Interviewer: The target is a cyclophilin-like fold protein from Sedimentibacter sp.

Target sequence: MQTVNIQAGDKNFTVVMYDNGSAHTIAQEMPFTLNMDDFASQEKVTKLSFDLPSTSTVVPAAINAGYIYLWSGNNLVLFYTTFSNSYSYVPIGYITDVFGLTDALGSDSVEVTFSIK

Starting minibinder: SEEEEIEEYYQVLREILFFLNLSGFKKAKKLSKELKEAMGNKKKLKKLFEKAKKAVIEFEKLGVEEEPELKKAKARFYKMLKEVEKNQ

Predicted structure:
């Protein structure tokens, strides 16, 4: 398993990347910075600008804070809340320690920098 | 089934609000906060369809060129809206 860093504000978080084509491609594009917008007070979202291979989806029984997915193509979603789920997503990775995540992400748009550790 | 119908309503609403938000339409962002509350609740989802309809119409009046993903989401939204309004 590959680990990467994400930085929001002055906070850094360790992410464990899943072993699939989309997660691998996203890691190969690092480092990059995304301006992520807030959606539904549950997640930060942005459309990635690069092509991703077809990758199998999962339907997790719950979304957990710190989990990162693709939704509806190449839309990257970073969840900062925990809730029940009925949607399909491509699993990308998860933050190992979510302490301070919500505060670092804030309530609106946030720049998030992804880099290989 | 009723549960499948309710989940489809939620999925169509989430999709249209998601892509309107990505298109920069701040009213869709505000409206999306109601999705969590409406999850699993057919009555609240139908009410949210009415609010989303007004938002889509307002966005269309802006005349902004629409991305393909928004166009697809909008087509699915209007198709489902017809079914929602048929039983009003």
């Amino acid at each position: 398993m590959q680990t990467v860093n994400i930085q929001a504000g002055d906070k850094n978080f360790t992410v464990v990347m899943y072993d699939n084509g989309s997660a691998h491609t996203i890691a190969q594009e690092m480092p990059f910075t995304l301006n992520m917008d807030d959606f539904a007070s549950q997640e930060k979202v942005t459309k990635l600008s690069f092509d991703l291979p077809s990758t199998s989806t999962v339907v997790p029984a719950a979304i957990n804070a710190g989990y990162i997915y693709l939704w509806s193509g190449n839309n990257l979603v970073l969840f900062y809340t925990t809730f029940s789920n009925s949607y399909s997503y491509v699993p990308i990775g998860y933050i190992t320690d979510v302490f301070g995540l919500t505060d670092a992400l804030g309530s609106d748009s946030v720049e998030v920098t992804f880099s290989i550790k | 089934s009723e549960e499948e119908e309710i989940e489809e309503y939620y999925q169509v609403l989430r999709e249209i609000l998601f892509f309107l938000n990505l298109s920069g339409f701040k009213k869709a962002k505000k409206l999306s906060k109601e999705l969590k509350e409406a999850m699993g609740n057919k009555k609240k989802l139908k009410k949210l369809f009415e609010k989303a309809k007004k938002a889509v119409i307002e966005f269309e009046k802006l005349g902004v060129e629409e991305e393909p993903e928004l166009k697809k989401a909008k087509a699915r939204f209007y198709k489902m809206l017809k079914e929602v309004e048929k039983n009003q």

Designer: All structures and outcomes here are model predictions, untested by experiment.

Interviewer: The first candidate is R14Y, in the binder's first helix. What does it do?

Designer: Arg14 lies against target Phe39, Trp71 and Tyr87 and forms a salt bridge with Glu43. The score is about level, so the swap is not kept. Tyrosine retains the aromatic contacts and hydrogen-bonds to Glu43, which may compensate for the lost charge pairing.

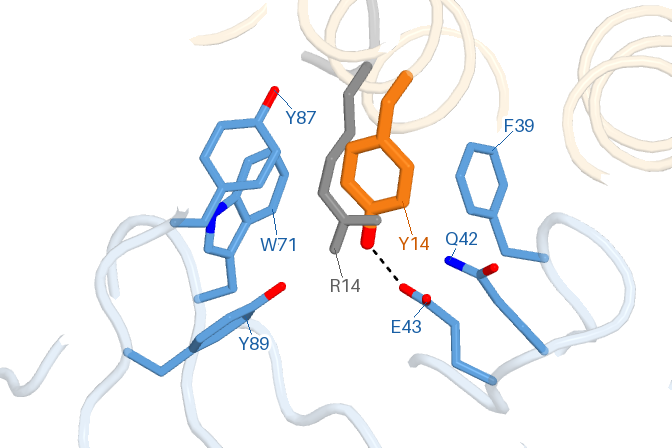
R14Y by target Phe39, Glu43, Trp71 and Tyr87, with the old side chain gray, the new one orange and target residues blue. Dashes in these pictures mark polar contacts in a single prediction; the text counts only contacts that most of the models share.

Interviewer: What about K33L, in the second helix?

Designer: Lys33 only grazes target Ala40 and Ser41. The calculation disfavors the swap. Leucine just brushes Ser41, and such marginal contacts don't explain the decline.

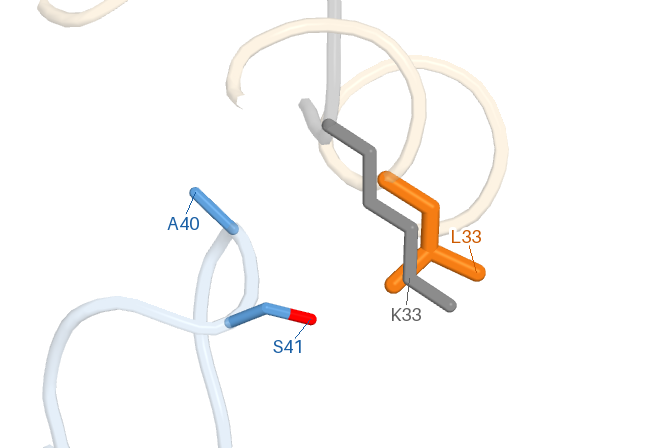
K33L beside target Ala40 and Ser41.

Interviewer: And L17F with M39Q?

Designer: Leu17, in the first helix, rests on target Phe39, while the binder's loop residue Met39 skims target Phe83. This candidate is inferior by the score, with no reliable binding arrangement. A larger ring might crowd Phe39, but neither swap is isolated.

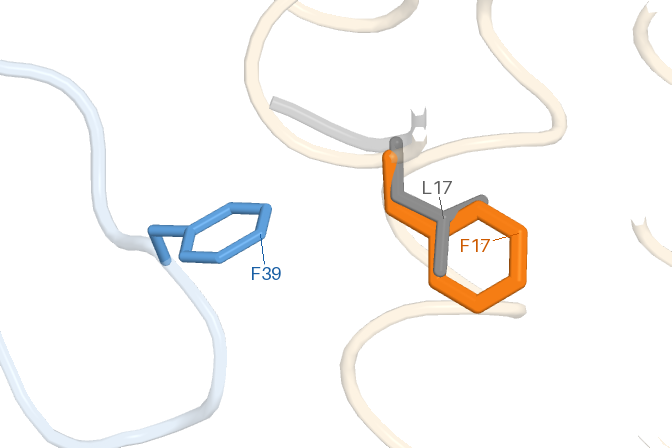
L17F next to target Phe39.

Interviewer: Suppose R14F is paired with M39K?

Designer: That replaces the arginine bridging to target Glu43 and the methionine near Phe83. The modelled interaction gets weaker, and its geometry is uncertain. Phenylalanine cannot hydrogen-bond to Glu43 as tyrosine does, which may contribute.

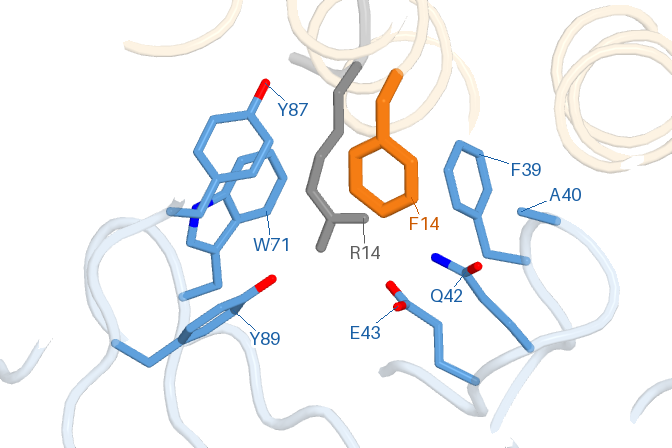
R14F among target Phe39, Glu43, Trp71 and Tyr87.

Interviewer: How about L17I with K36L?

Designer: Leu17 contacts target Phe39, and Lys36, in the second helix, hardly reaches target Gln42. The pair is disfavored by the calculation. Without a dependable placement of the binder, I can't say which swap is responsible.

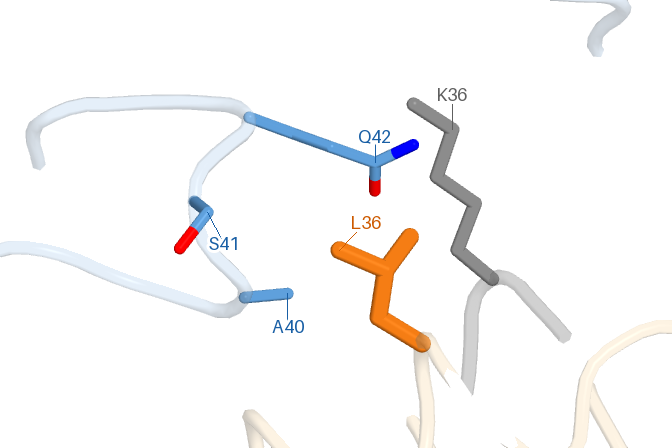
K36L near target Ala40, Ser41 and Gln42.

Interviewer: What happens with L22P?

Designer: Leu22, in the first helix, leans on target Asn75. The modelled interaction weakens, and the binder finds no convincing position. Proline lacks the backbone NH needed for helical hydrogen bonding, so it probably distorts this helix.

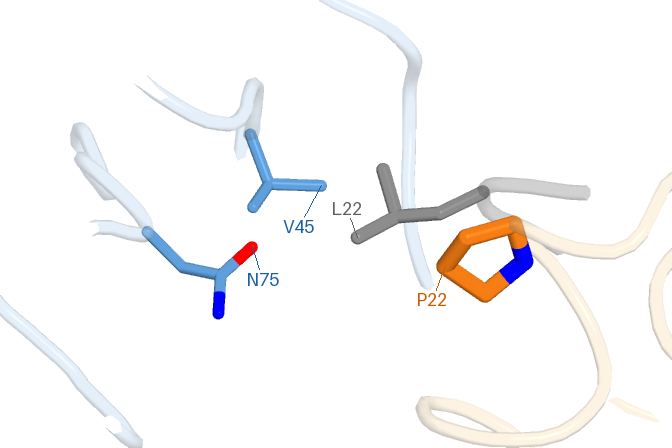
L22P by target Val45 and Asn75.

Interviewer: And R14K together with K36D?

Designer: Arg14 pairs with target Glu43, and Lys36 sits at the edge of Gln42. The result is inferior by the score, with the docking unresolved. Lysine keeps the charge but lacks arginine's flat, stacking end, while aspartate adds negative charge near an acidic surface. Either could matter.

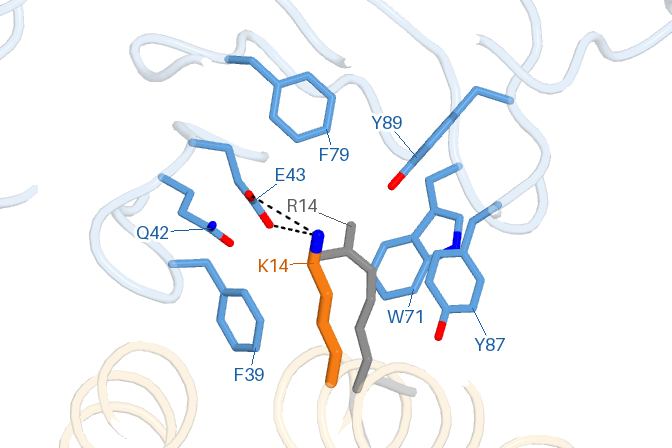
R14K among target Phe39, Glu43, Trp71 and Tyr87.

Interviewer: What does S32Y do in the second helix?

Designer: Ser32 touches target Phe39 and Ala40 and hydrogen-bonds to the Ala40 backbone. The calculation has no real preference, so the starting sequence remains the working design. Tyrosine contacts only Phe39 and the binder sits differently, perhaps to accommodate the ring.

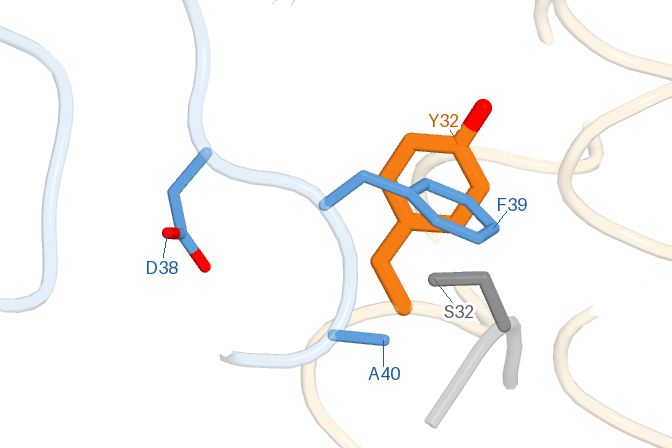
S32Y beside target Asp38, Phe39 and Ala40.

Interviewer: Take L17I, N21L and M39K together.

Designer: Leu17 and Asn21, a helical turn apart, both meet target Phe39, and binder Met39 grazes Phe83. The modelled interaction gets much stronger, and this becomes the working design.

Ile17 stays on Phe39, Leu21 covers target Asp37 and Phe39, and Lys39 brushes Ser84. Binder Leu22 gains target Val45, while binder Lys29 trades its Asp37 salt bridge for a hydrogen bond to the Ser107 backbone. Hydrophobic cover around Phe39 is a plausible reason. L17I and M39K each appeared in disfavored candidates, which points toward N21L, though it is never seen alone.

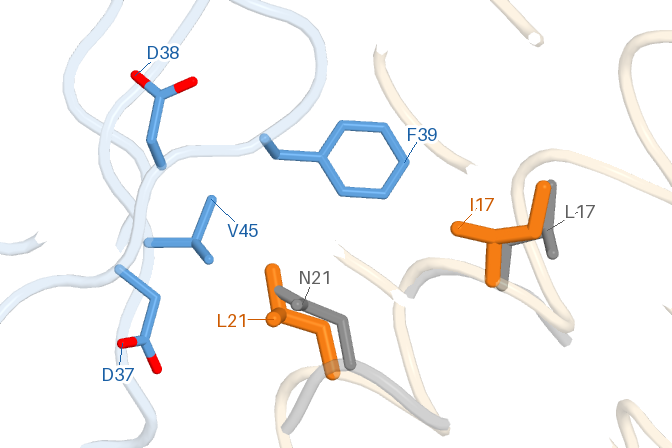
N21L and L17I around target Asp37, Phe39 and Val45.

Interviewer: What about E67R with E69D?

Designer: Glu67, in a loop, and Glu69, in the fourth helix, both form salt bridges with target Lys47, and Glu69 hydrogen-bonds to Asn75. The calculation strongly disfavors the pair. Asp69 keeps its bridge but loses Asn75, and Arg67 puts positive charge beside Lys47. Repulsion and aspartate's shorter reach may both contribute.

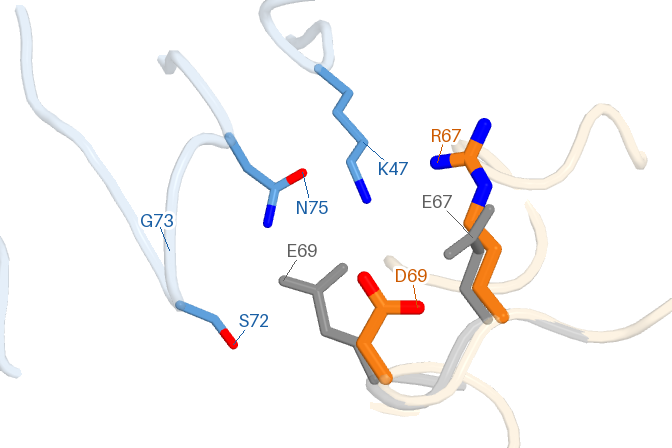
E69D and E67R near target Lys47 and Asn75.

Interviewer: And F18M, in the first helix?

Designer: Phe18 nestles among target Phe39, Val45, Trp71, Asn75 and Val77. The score is essentially unchanged, and phenylalanine stays. Methionine reaches Phe39, Val45 and Trp71, while binder Leu22 picks up Trp71, so a flexible hydrophobic chain seems an adequate substitute.

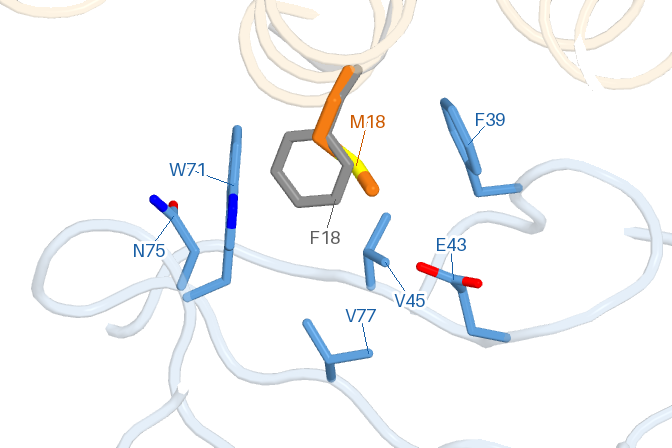
F18M among target Phe39, Val45, Trp71, Asn75 and Val77.

Interviewer: How does E7N with K36R fare?

Designer: In the working design, Glu7 in the first helix hydrogen-bonds to target Ser86, and Lys36 rests against Ala40 and Gln42. The candidate is superior by the score, and both swaps carry forward.

Asn7 just skims target Tyr87, while Arg36 hydrogen-bonds to the backbone of Ala40 and Ser41. Arginine's several donors suit backbone carbonyls, which may outweigh losses elsewhere, including the bridge from binder Glu67 to target Lys47. The two swaps' effects can't be separated, though.

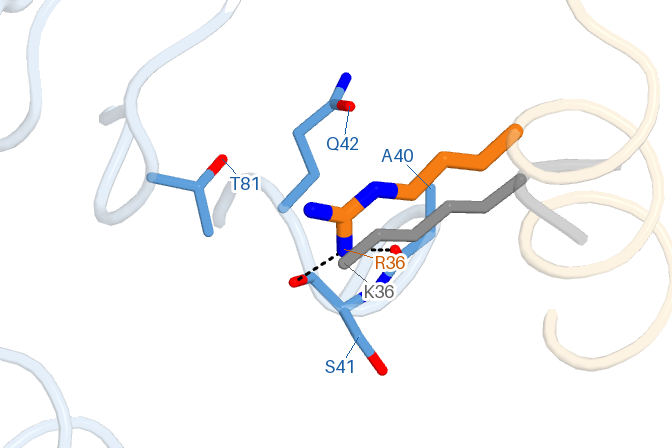
K36R beside target Ala40, Ser41 and Gln42.

Interviewer: What follows from L22M?

Designer: Leu22 now lies on target Val45 and Thr46. The modelled interaction becomes weaker. Methionine touches the same pair, but binder Leu21, Lys29 and Leu35 lose target Asp37, Ser107 and Phe39, respectively. The longer chain may unsettle neighboring contacts.

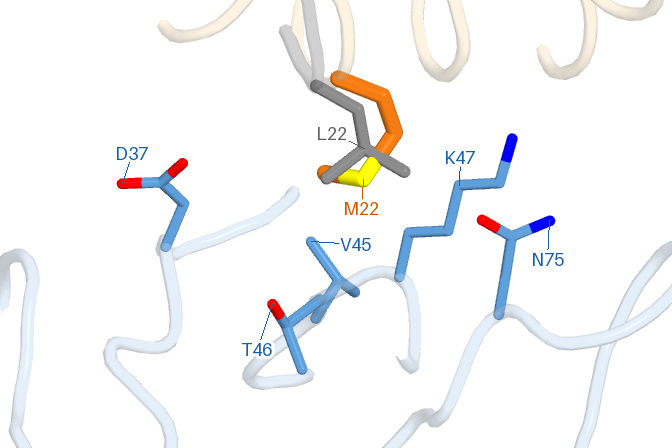
L22M by target Val45 and Thr46.

Interviewer: And Q11L, in the first helix?

Designer: Gln11 sits against target Tyr87, having already lost its earlier backbone hydrogen bond there. The calculation favors the swap, and it joins the working design. Leucine has the same partner, but a nonpolar chain probably suits the aromatic ring better than an amide does.

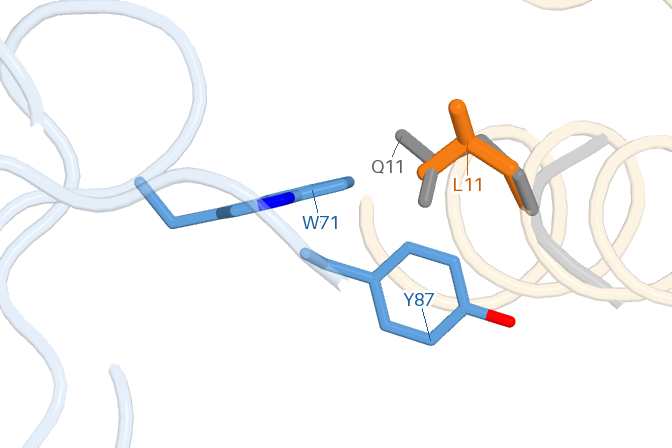
Q11L near target Trp71 and Tyr87.

Interviewer: What about R14I?

Designer: Arg14 contacts target Phe39 and Trp71 and bridges to Glu43. This candidate is far inferior by the score. Isoleucine touches Trp71 and Tyr87 but gives up Phe39 and Glu43, and binder Leu35 also leaves Phe39. Since tyrosine was tolerated, the position seems to need reach and a polar tip more than charge itself.

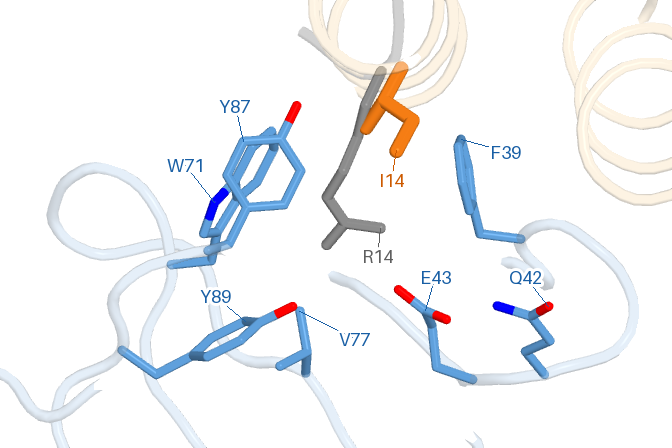
R14I among target Phe39, Glu43, Trp71 and Tyr87.

Interviewer: Consider E15V, L21K and K29R together.

Designer: Glu15, in the first helix, lies on target Trp71, and Leu21 on Asp37 and Phe39. Lys29, in the second helix, bonds to the target's Ser107 backbone and pairs with Asp108. The modelled interaction gets much weaker.

The binder shifts. Val15 touches Trp71 and Tyr87, and Lys21 bridges to Asp37 while still meeting Phe39, but Arg29 holds no lasting contact and binder Phe18 loses Asn75 and Val77. The new salt bridge apparently cannot repay those losses, though no single swap can be blamed.

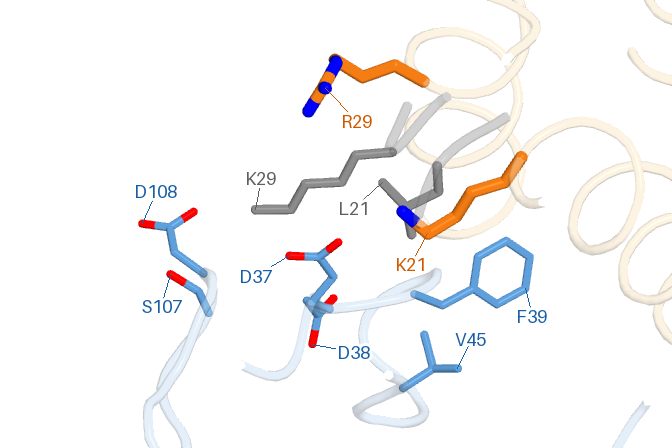
L21K and K29R near target Asp37, Phe39, Ser107 and Asp108.

Interviewer: And R14M with F18L?

Designer: Arg14 supplies the bridge to target Glu43, and Phe18 fills the patch from Phe39 to Val77. The pair is disfavored by the calculation. Met14 touches Phe39, Trp71 and Tyr87 but cannot pair with Glu43, and Leu18 misses Asn75 and Val77. Methionine at 18 missed those too and held level, so I suspect the lost Glu43 bond, without proof.

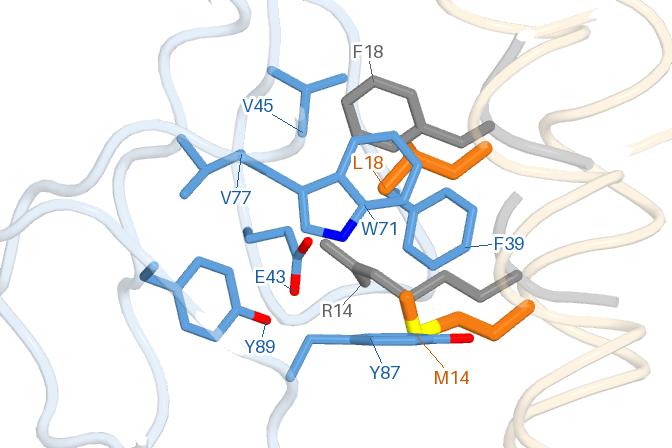
F18L and R14M among target Phe39, Glu43, Val45 and Trp71.

Interviewer: Which design comes out best overall?

Designer: The one carrying E7N, Q11L, L17I, N21L, K36R and M39K. It is far superior to the start by the score, with a confidently predicted interface.

Final sequence: SEEEEINEYYLVLREIIFFLLLSGFKKAKKLSKELREAKGNKKKLKKLFEKAKKAVIEFEKLGVEEEPELKKAKARFYKMLKEVEKNQ

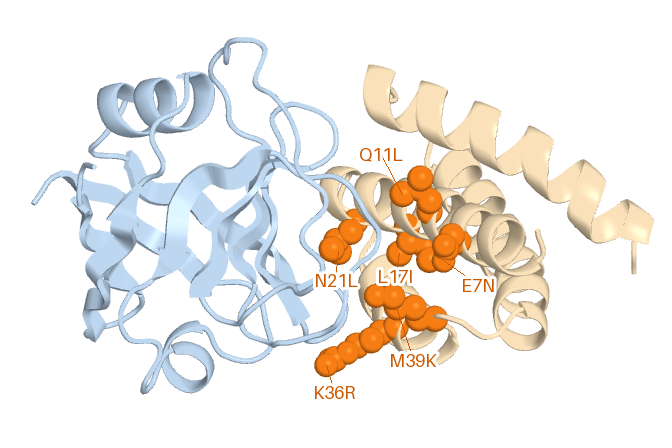
The final complex, with the target pale blue, the binder pale orange and side chains that differ from the start as orange spheres.

Interviewer: What does this target want from a binder?

Designer: The predictions favor hydrophobic cover around target Phe39, Val45 and Trp71, supplied by binder Ile17, Phe18, Leu21, Leu22 and Leu35, with methionine tolerated at 18. They also favor leucine at 11 against target Tyr87, and a long side chain at 14 that can bond to target Glu43, either arginine or tyrosine.

Around that core, the best design uses binder Ser32 and Arg36 to hydrogen-bond to the target backbone at Ala40 and Ser41, Lys29 to pair with target Asp108, and Glu69 with target Lys47, though these are less well isolated.

The predictions argue against purely nonpolar residues at binder position 14, proline or methionine at 22, and leucine at 33. More tentatively, since these came in combinations, they discourage lysine at 21 and positive charge beside target Lys47.